# A minibinder for the molybdopterin synthase catalytic subunit

A histidine sits midway along a strand of the bacterial molybdopterin synthase catalytic subunit, in a site flanked by helices and edged with lysines and arginines. The starting design, a 66-residue minibinder, pairs its second strand with this one and lays its first helix alongside. All structures and binding effects here are predictions, which experiments might contradict.

Target sequence: MAYMDLIEFAARLREKAGSDTGMILIHNGIVRNSSRDGRPVKSIEVKVDRGKLSRVLTDARKLTGITAAEAEIQEGRLGVGEDIMLLGIAGSTREHVITALASTLDRIKKEVTRKQEFSN

Starting binder: MSRLFLVSRPYYDDDGERVLLAAIAASPEEAREALREAARRLGLKFPEDEDPSFVTPVDLRGEAEQ

A model of the two together, with the target as the first chain:
Amino acid sequence: MAYMDLIEFAARLREKAGSDTGMILIHNGIVRNSSRDGRPVKSIEVKVDRGKLSRVLTDARKLTGITAAEAEIQEGRLGVGEDIMLLGIAGSTREHVITALASTLDRIKKEVTRKQEFSN
Amino acid sequence: MSRLFLVSRPYYDDDGERVLLAAIAASPEEAREALREAARRLGLKFPEDEDPSFVTPVDLRGEAEQ
């Protein structure tokens, strides 16, 4: 399970977006190294519902002004500083792209991914 | 429009996760404005006292800029 780098992901998303595209936004989630109660987070475990991810992205592509939507989400054990996901939205206007990114990100967090932290 | 610019900036979300937000637009200024608005809409935190400009735009036409 490998993330594509940001530049490669952006290029692929741009190729899928049509000539109506005026803006692309990408959200890249990364494992934190924060100390909460004085204890650092060492890693997380991520589970991904691939069927729900497909449905969420299909819905995103139907939103007003959206010309492409893609995501890559890493599943399994992730260490601090590793990429958790890339979510990209392409569309005709800033307002449409931001709105779609916000709603799609929320659905991914609530319906697609499940995370567990390990602090050893 | 023959040249696009990618501008990215780090943020933190409400759960303390690190988030890199990136925008691609016809100018770095447009990309920066999109990041600012997107960060507000997503509830991402960035200390306004920090340097707001820290990412060099890149050309997505197959070149990696330093």

Every swap is in the binder, and each trial modifies the running best and is compared with it.

## The paired strand and its surroundings

Trial 1 swaps arginine 18 to lysine, leucine 21 to methionine and arginine 41 to phenylalanine. The first two meet target Ile30 and His27 respectively, while the third touches target Ile98 and hydrogen-bonds to Thr99. As a result, predicted affinity is neither gained nor lost, and the starting design stays. Binder Phe41 trades that bond for packing on target Ala102, a plausibly even exchange.

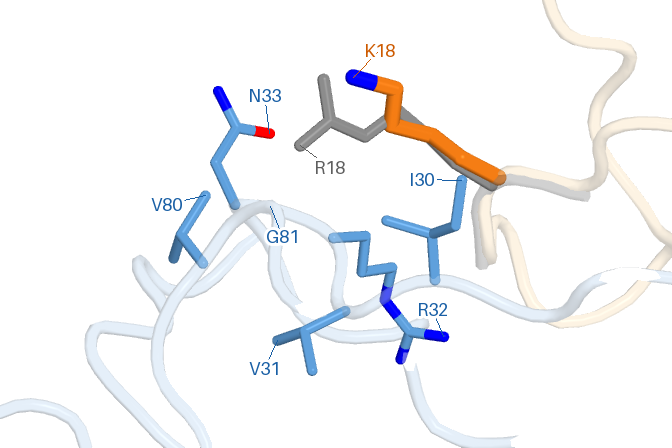
Arginine 18 to lysine near target Ile30 and Arg32, with the old side chain gray, the new one orange and the target blue. Only one of the repeated predictions is pictured each time, with dashes for its possible hydrogen bonds; some don't hold up in repeat predictions, and the text doesn't count them.

Trial 2 swaps leucine 20 to proline, alanine 23 to aspartate and glutamate 37 to alanine. The leucine's backbone bonds to target Asn28, the alanine grazes target Ile24 and Leu25, and the glutamate rests on target Ile98. The predicted effect is far weaker binding, and no reliable complex emerges. Proline lacks the amide hydrogen used in strand pairing, making it a suspect.

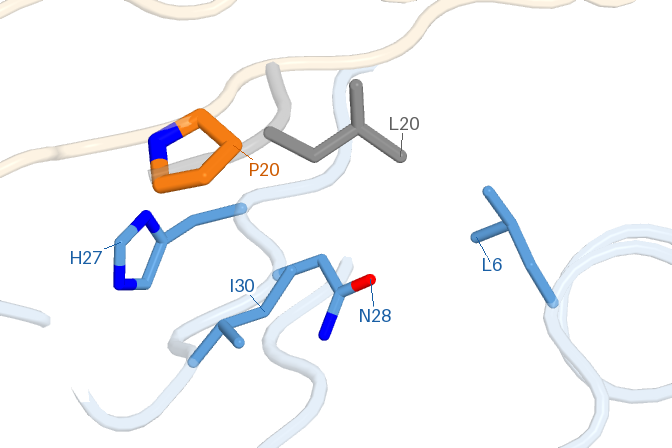
Leucine 20 to proline near target His27 and Asn28.

Trial 3 concerns glutamate 17 to aspartate, alanine 38 to glycine and threonine 56 to phenylalanine. The glutamate forms a salt bridge with target Lys115, the alanine touches target Ile98, and the threonine has no stable contact. The set helps predicted binding and becomes the running best. Binder Asp17 and Gly38 only brush the target, but binder Leu21 gains target Leu25, and binder Leu60 gains target Ala11 and Arg14. A small repositioning may be responsible.

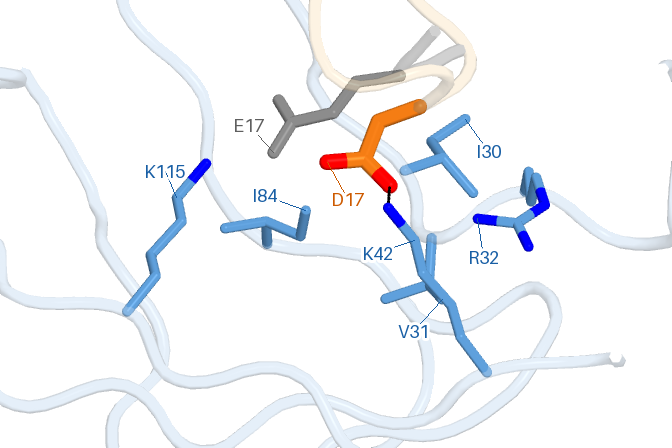
Glutamate 17 to aspartate near target Arg32, Lys42 and Lys115.

Trial 4 swaps serine 27 to threonine, glutamate 63 to proline and glutamate 65 to isoleucine, none previously in steady contact. In short, predicted binding is about the same, so the running best stands. Binder Ile65 reaches target Arg14 and Thr21, apparently too peripheral a gain to matter.

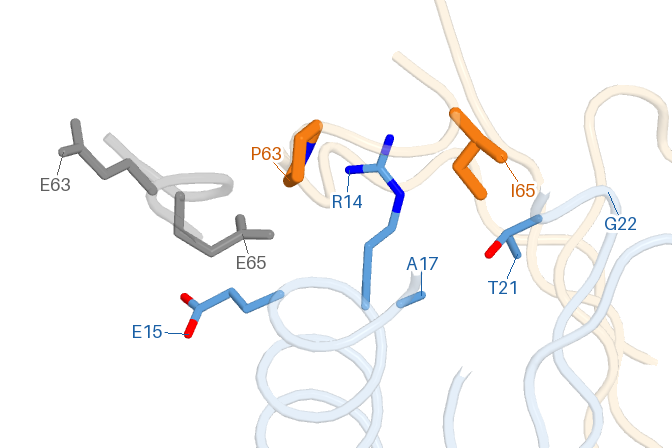
Glutamate 65 to isoleucine and glutamate 63 to proline near target Arg14, Glu15 and Thr21, with the old binder overlaid on the new pose.

## The helix and the charged rim

Trial 5 swaps leucine 21 to methionine, glutamate 30 to lysine and glutamate 37 to aspartate. These positions touch target Leu25 and His27, Met23 (lightly), and Ile98, respectively. Introduced together, the swaps are a predicted setback. Binder Asp37 gains a salt bridge to target Arg94 but leaves Ile98, and binder Lys30 has no steady contact. Since the methionine was tolerated in trial 1, the helix swaps are likelier causes.

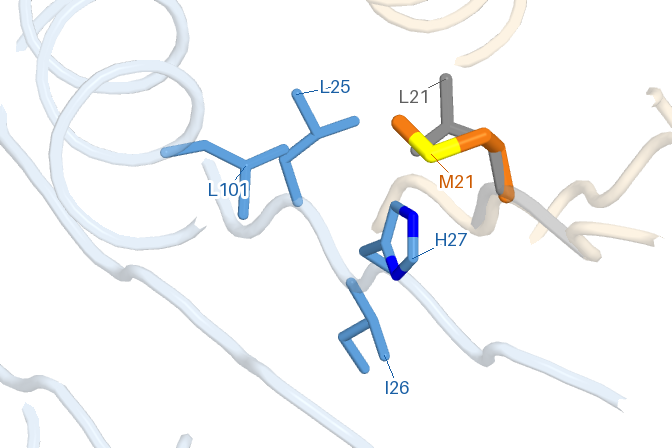
Leucine 21 to methionine near target Leu25 and His27.

Trial 6 swaps aspartate 17 to glutamate, glutamate 33 to arginine and glutamine 66 to leucine. The aspartate skims target Arg32, Lys115 and their neighbors, the glutamate lies against target Arg94, and the glutamine is free. No affinity is predicted to be gained or lost, and none of the swaps is kept. Binder Glu17 restores the bridge to target Lys115, perhaps offsetting the like charges of binder Arg33 and target Arg94.

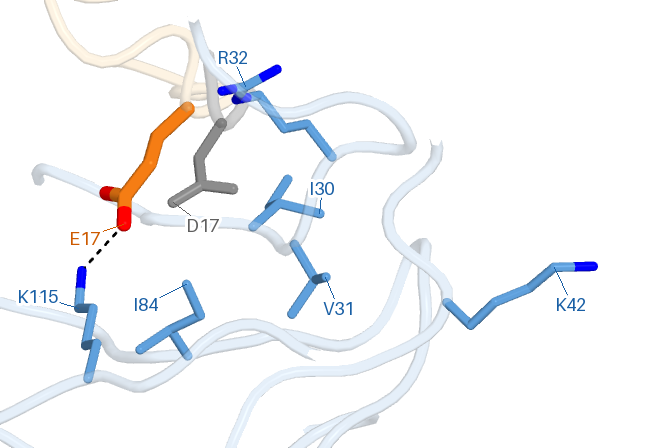
Aspartate 17 to glutamate near target Lys42 and Lys115.

Trial 7 swaps alanine 39 to glutamine, lysine 45 to arginine and phenylalanine 54 to glutamine, all without steady target contact. The predicted effect is stronger binding, and this becomes the running best. The new residues make no steady contact either, so any benefit is presumably indirect. Binder Asp17 now hydrogen-bonds to the backbone of target Arg32, and binder Glu37 packs against target Arg94.

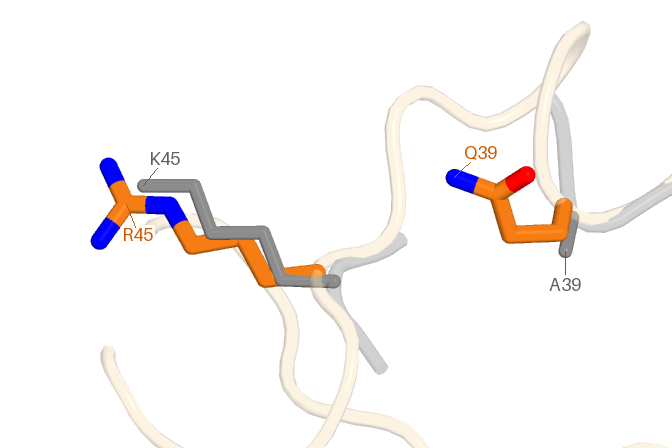
Lysine 45 to arginine and alanine 39 to glutamine, with no target residue close enough to draw.

Trial 8 takes up glutamate 33 to arginine, proline 52 to glycine and glutamate 63 to proline. Only the first position touches the target, at Arg94. The set does not change predicted binding and is dropped. Binder Arg33 still lies against target Arg94, suggesting that packing here can make up for an unfavorable charge.

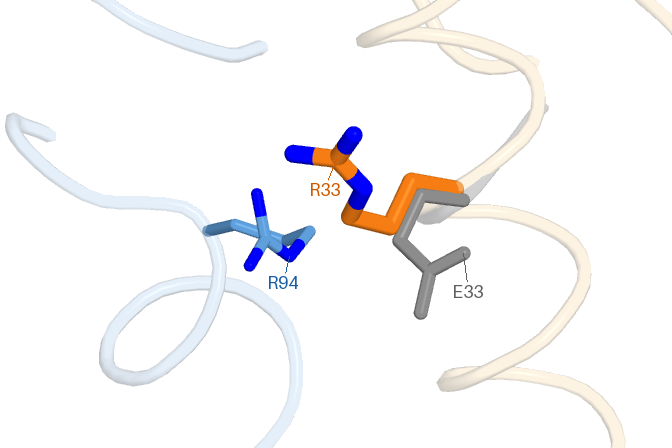
Glutamate 33 to arginine beside target Arg94.

Trial 9 swaps leucine 6 to methionine, proline 52 to glycine and valine 58 to isoleucine. Of these, only the leucine reaches the target, grazing Ile7. The verdict is no expected change, and the running best stays. Binder Met6 packs against target Leu6 and Ile7, possibly compensating as binder Asp17 loses its bonds to target Arg32 and Lys42.

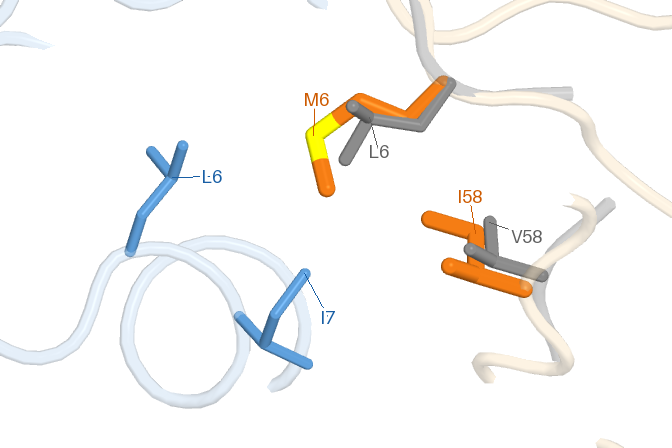
Leucine 6 to methionine and valine 58 to isoleucine near target Leu6 and Ile7.

Trial 10 swaps leucine 6 to serine, glutamate 33 to methionine and glutamate 37 to proline. The leucine grazes target Ile7, both glutamates touch target Arg94, and the second also bridges to it and covers Ile98. In this binder, the set is a large predicted setback. Binder Ser6 loses contact, and binder Pro37 gives up the salt bridge and probably distorts the helix.

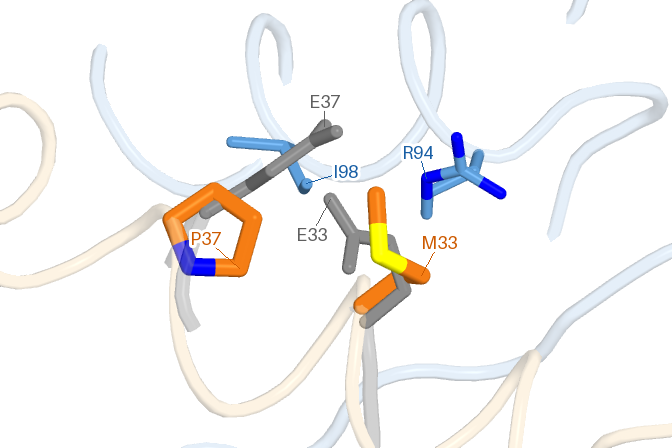
Glutamate 37 to proline and glutamate 33 to methionine near target Arg94 and Ile98.

Trial 11 swaps serine 2 to asparagine, aspartate 17 to glutamate and glycine 62 to asparagine. Only the aspartate is engaged, bonding to the backbone of target Arg32 and bridging to Lys42 and Lys115, close to Glu117. As a result of these swaps, predicted affinity is lost. Binder Glu17 retains only the bridge to target Lys115. The shorter acid may now fit better, though trial 9 shed the same bonds without penalty.

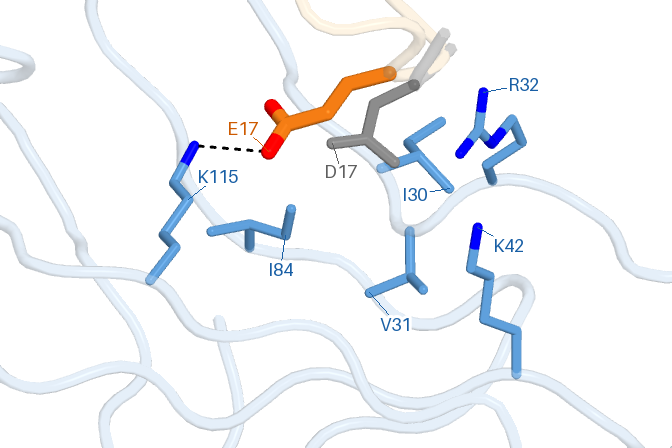
Aspartate 17 to glutamate near target Arg32, Lys42 and Lys115.

## The strand around target His27

Trial 12 swaps aspartate 17 to tyrosine, leucine 21 to tyrosine and glutamate 30 to glutamine. The aspartate holds the polar contacts just described, the leucine rests on target His27, and the glutamate on target Met23. Binding is expected to get much weaker. Both tyrosines add packing and hydrogen bonds, which apparently cannot replace the lost salt bridges and the contact with target Met23.

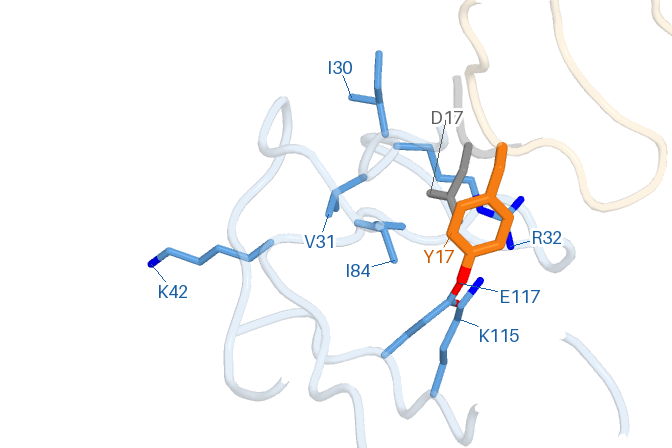
Aspartate 17 to tyrosine near target Arg32, Ile84, Lys115 and Glu117.

Trial 13 involves valine 19 to glutamine, leucine 21 to valine and leucine 60 to arginine. The first two positions pack against target His27 and the third against target Arg14. The set badly hurts predicted binding, leaving no trustworthy pose. Poorer nonpolar cover for the histidine and repulsion between the arginines are both plausible causes.

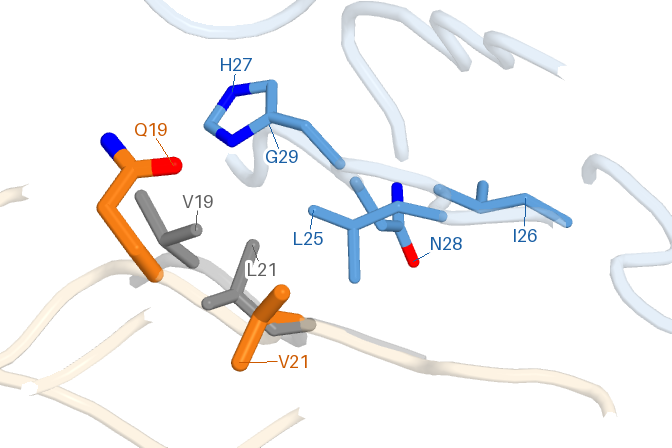
Valine 19 to glutamine and leucine 21 to valine around target His27.

Trial 14 swaps leucine 20 to lysine, alanine 23 to leucine and glutamate 33 to glycine. These positions pair with target Asn28, brush target Ile24 and Leu25, and touch target Arg94, respectively. In brief, computed binding is worse. The pairing survives and binder Leu23 reaches target Met23 and Leu25, but binder Gly33 loses its contact and may loosen the helix.

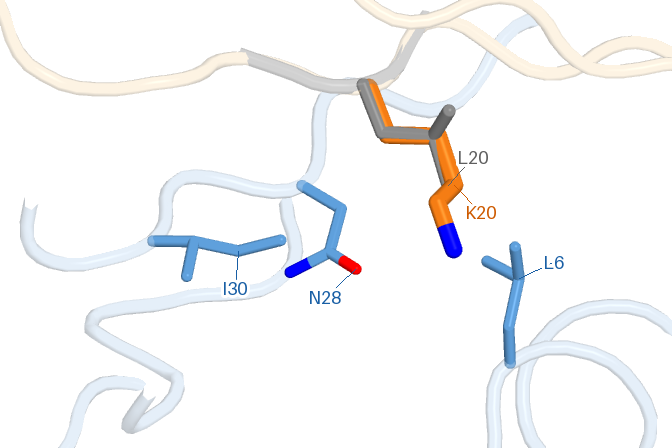
Leucine 20 to lysine near target Leu6, Asn28 and Ile30.

## Outer contacts and strand side chains

Trial 15 swaps aspartate 13 to arginine, arginine 41 to lysine and leucine 60 to valine. The aspartate bridges to target Lys109, the arginine meets target Ile98 and Thr99, and the leucine touches target Arg14. Together the swaps are a major setback for modelled binding. Binder Arg13 now faces a like charge, and binder Val60 loses contact. The bond to target Thr99 also goes, but trial 1 suggests it is dispensable.

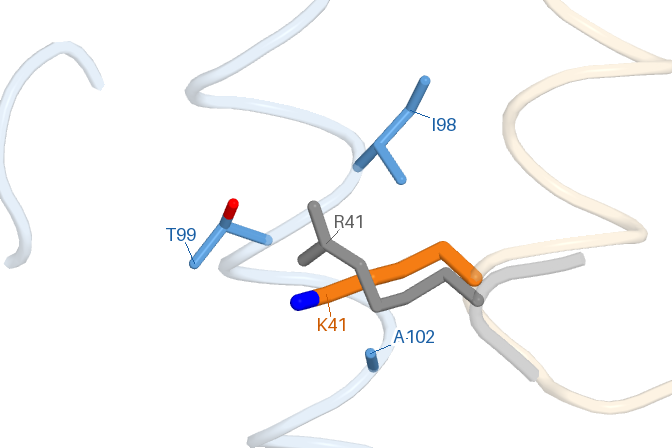
Arginine 41 to lysine near target Ile98, Thr99 and Ala102.

Trial 16 swaps leucine 20 to glutamate, glutamate 30 to alanine and leucine 42 to aspartate, at positions meeting target Asn28, Met23 and Ala102, respectively. Much predicted affinity is lost as a result, and no dependable complex forms. Placing acids where leucines meet the target probably carries a steep cost in shed water.

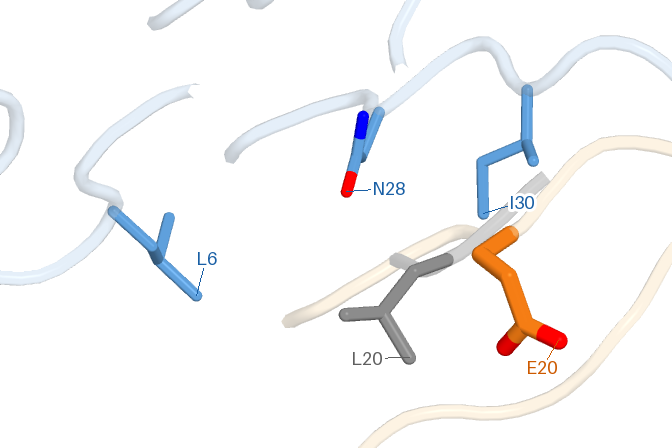
Leucine 20 to glutamate near target Leu6, Asn28 and Ile30.

Trial 17 swaps valine 19 to asparagine, leucine 20 to tyrosine and glutamate 30 to tryptophan, which face target His27, Asn28 and Met23, respectively. The expected effect is far weaker binding, with no credible pose. Asparagine favors strands less than valine does, and the large rings may crowd the interface.

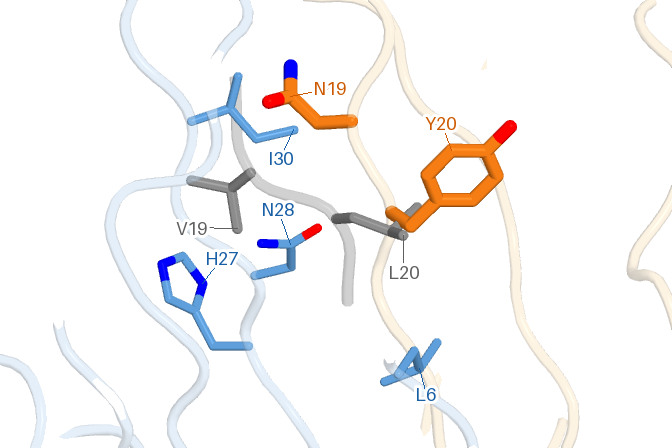
Leucine 20 to tyrosine and valine 19 to asparagine near target His27 and Asn28.

Trial 18 turns to leucine 6 to histidine, arginine 18 to lysine and glutamate 33 to aspartate. The leucine grazes target Ile7, the arginine pairs with target Ile30 and touches Asn33, and the glutamate meets target Arg94. The set hurts predicted binding, although binder Asp33 gains a salt bridge to target Arg94. Binder His6 loses contact and binder Lys18 leaves target Asn33, losses that may outweigh the bridge.

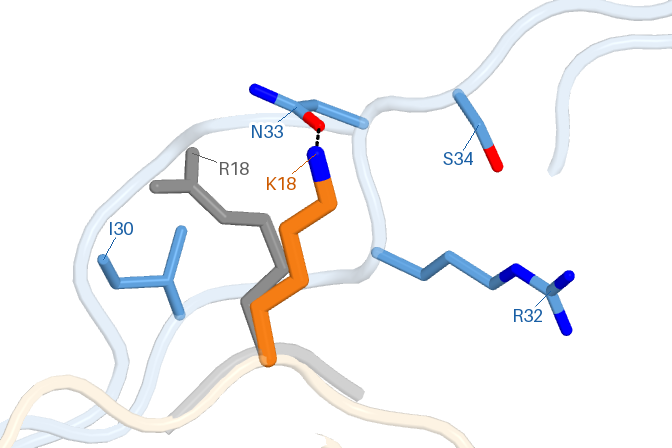
Arginine 18 to lysine near target Ile30 and Asn33.

Trial 19 swaps arginine 18 to lysine, leucine 21 to phenylalanine and leucine 42 to valine. These positions touch target Ile30 and Asn33, His27, and Ala102, respectively. In sum, predicted binding is much worse. Binder Phe21 reaches target Leu101, but binder Lys18 keeps only its backbone bond and binder Glu37 leaves target Arg94. The added bulk and shorter valine may shift the helix.

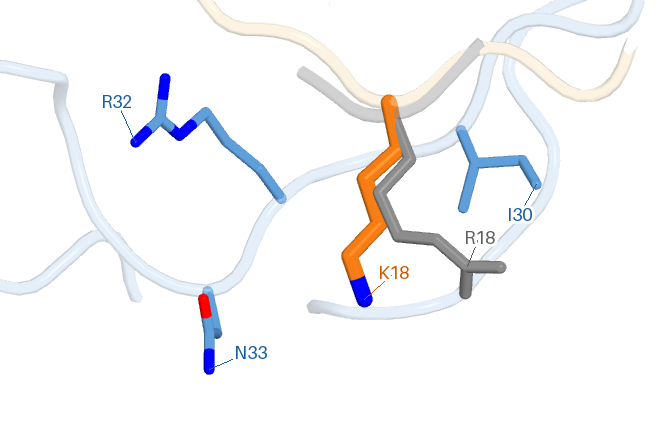
Arginine 18 to lysine near target Ile30, Arg32 and Asn33.

## What the target asks of a binder

The overall best is the design from trial 7, which also carries the swaps of trial 3. It has a confidently modelled interface and is predicted to bind better than the start.

Final binder: MSRLFLVSRPYYDDDGDRVLLAAIAASPEEAREALREGQRRLGLRFPEDEDPSQVFPVDLRGEAEQ

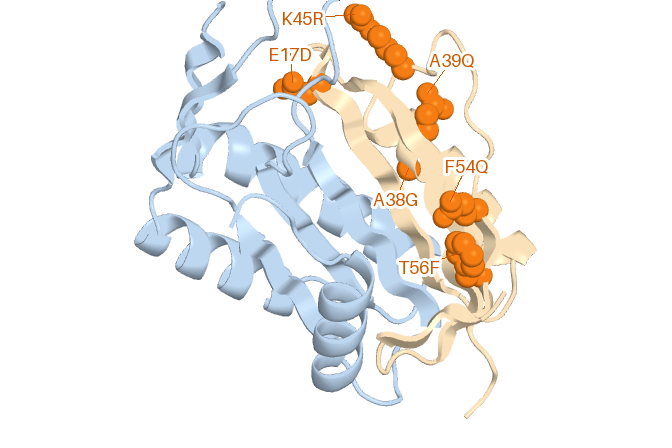
The whole final complex, with the target pale blue, the binder pale orange and side chains that differ from the start as orange spheres.

Because swaps always come in groups, preferences at single positions remain inferences. The predictions favor an unbroken strand in which binder Arg18, Leu20, Ala22 and Ile24 pair with target Ile30, Asn28, Ile26 and Ile24. They favor moderately sized nonpolar side chains at binder positions 19 and 21, against target His27, and leucines at 20, 42 and 60. Binder position 6 appears to suit leucine or methionine.

At the rim, the predictions favor binder Asp13 facing target Lys109, and binder Asp17 between target Lys42 and Lys115. On the helix, they favor binder Glu30 against target Met23 and binder Glu37 spanning target Arg94 and Ile98, while binder positions 33 and 41 allow some variation.

They disfavor proline within the paired strand or helix, polar replacements at binder positions 19, 20 and 42, aromatic rings at 21, and a positive charge facing target Lys109. New contacts alone are a poor guide, since several designs gain them while losing predicted affinity.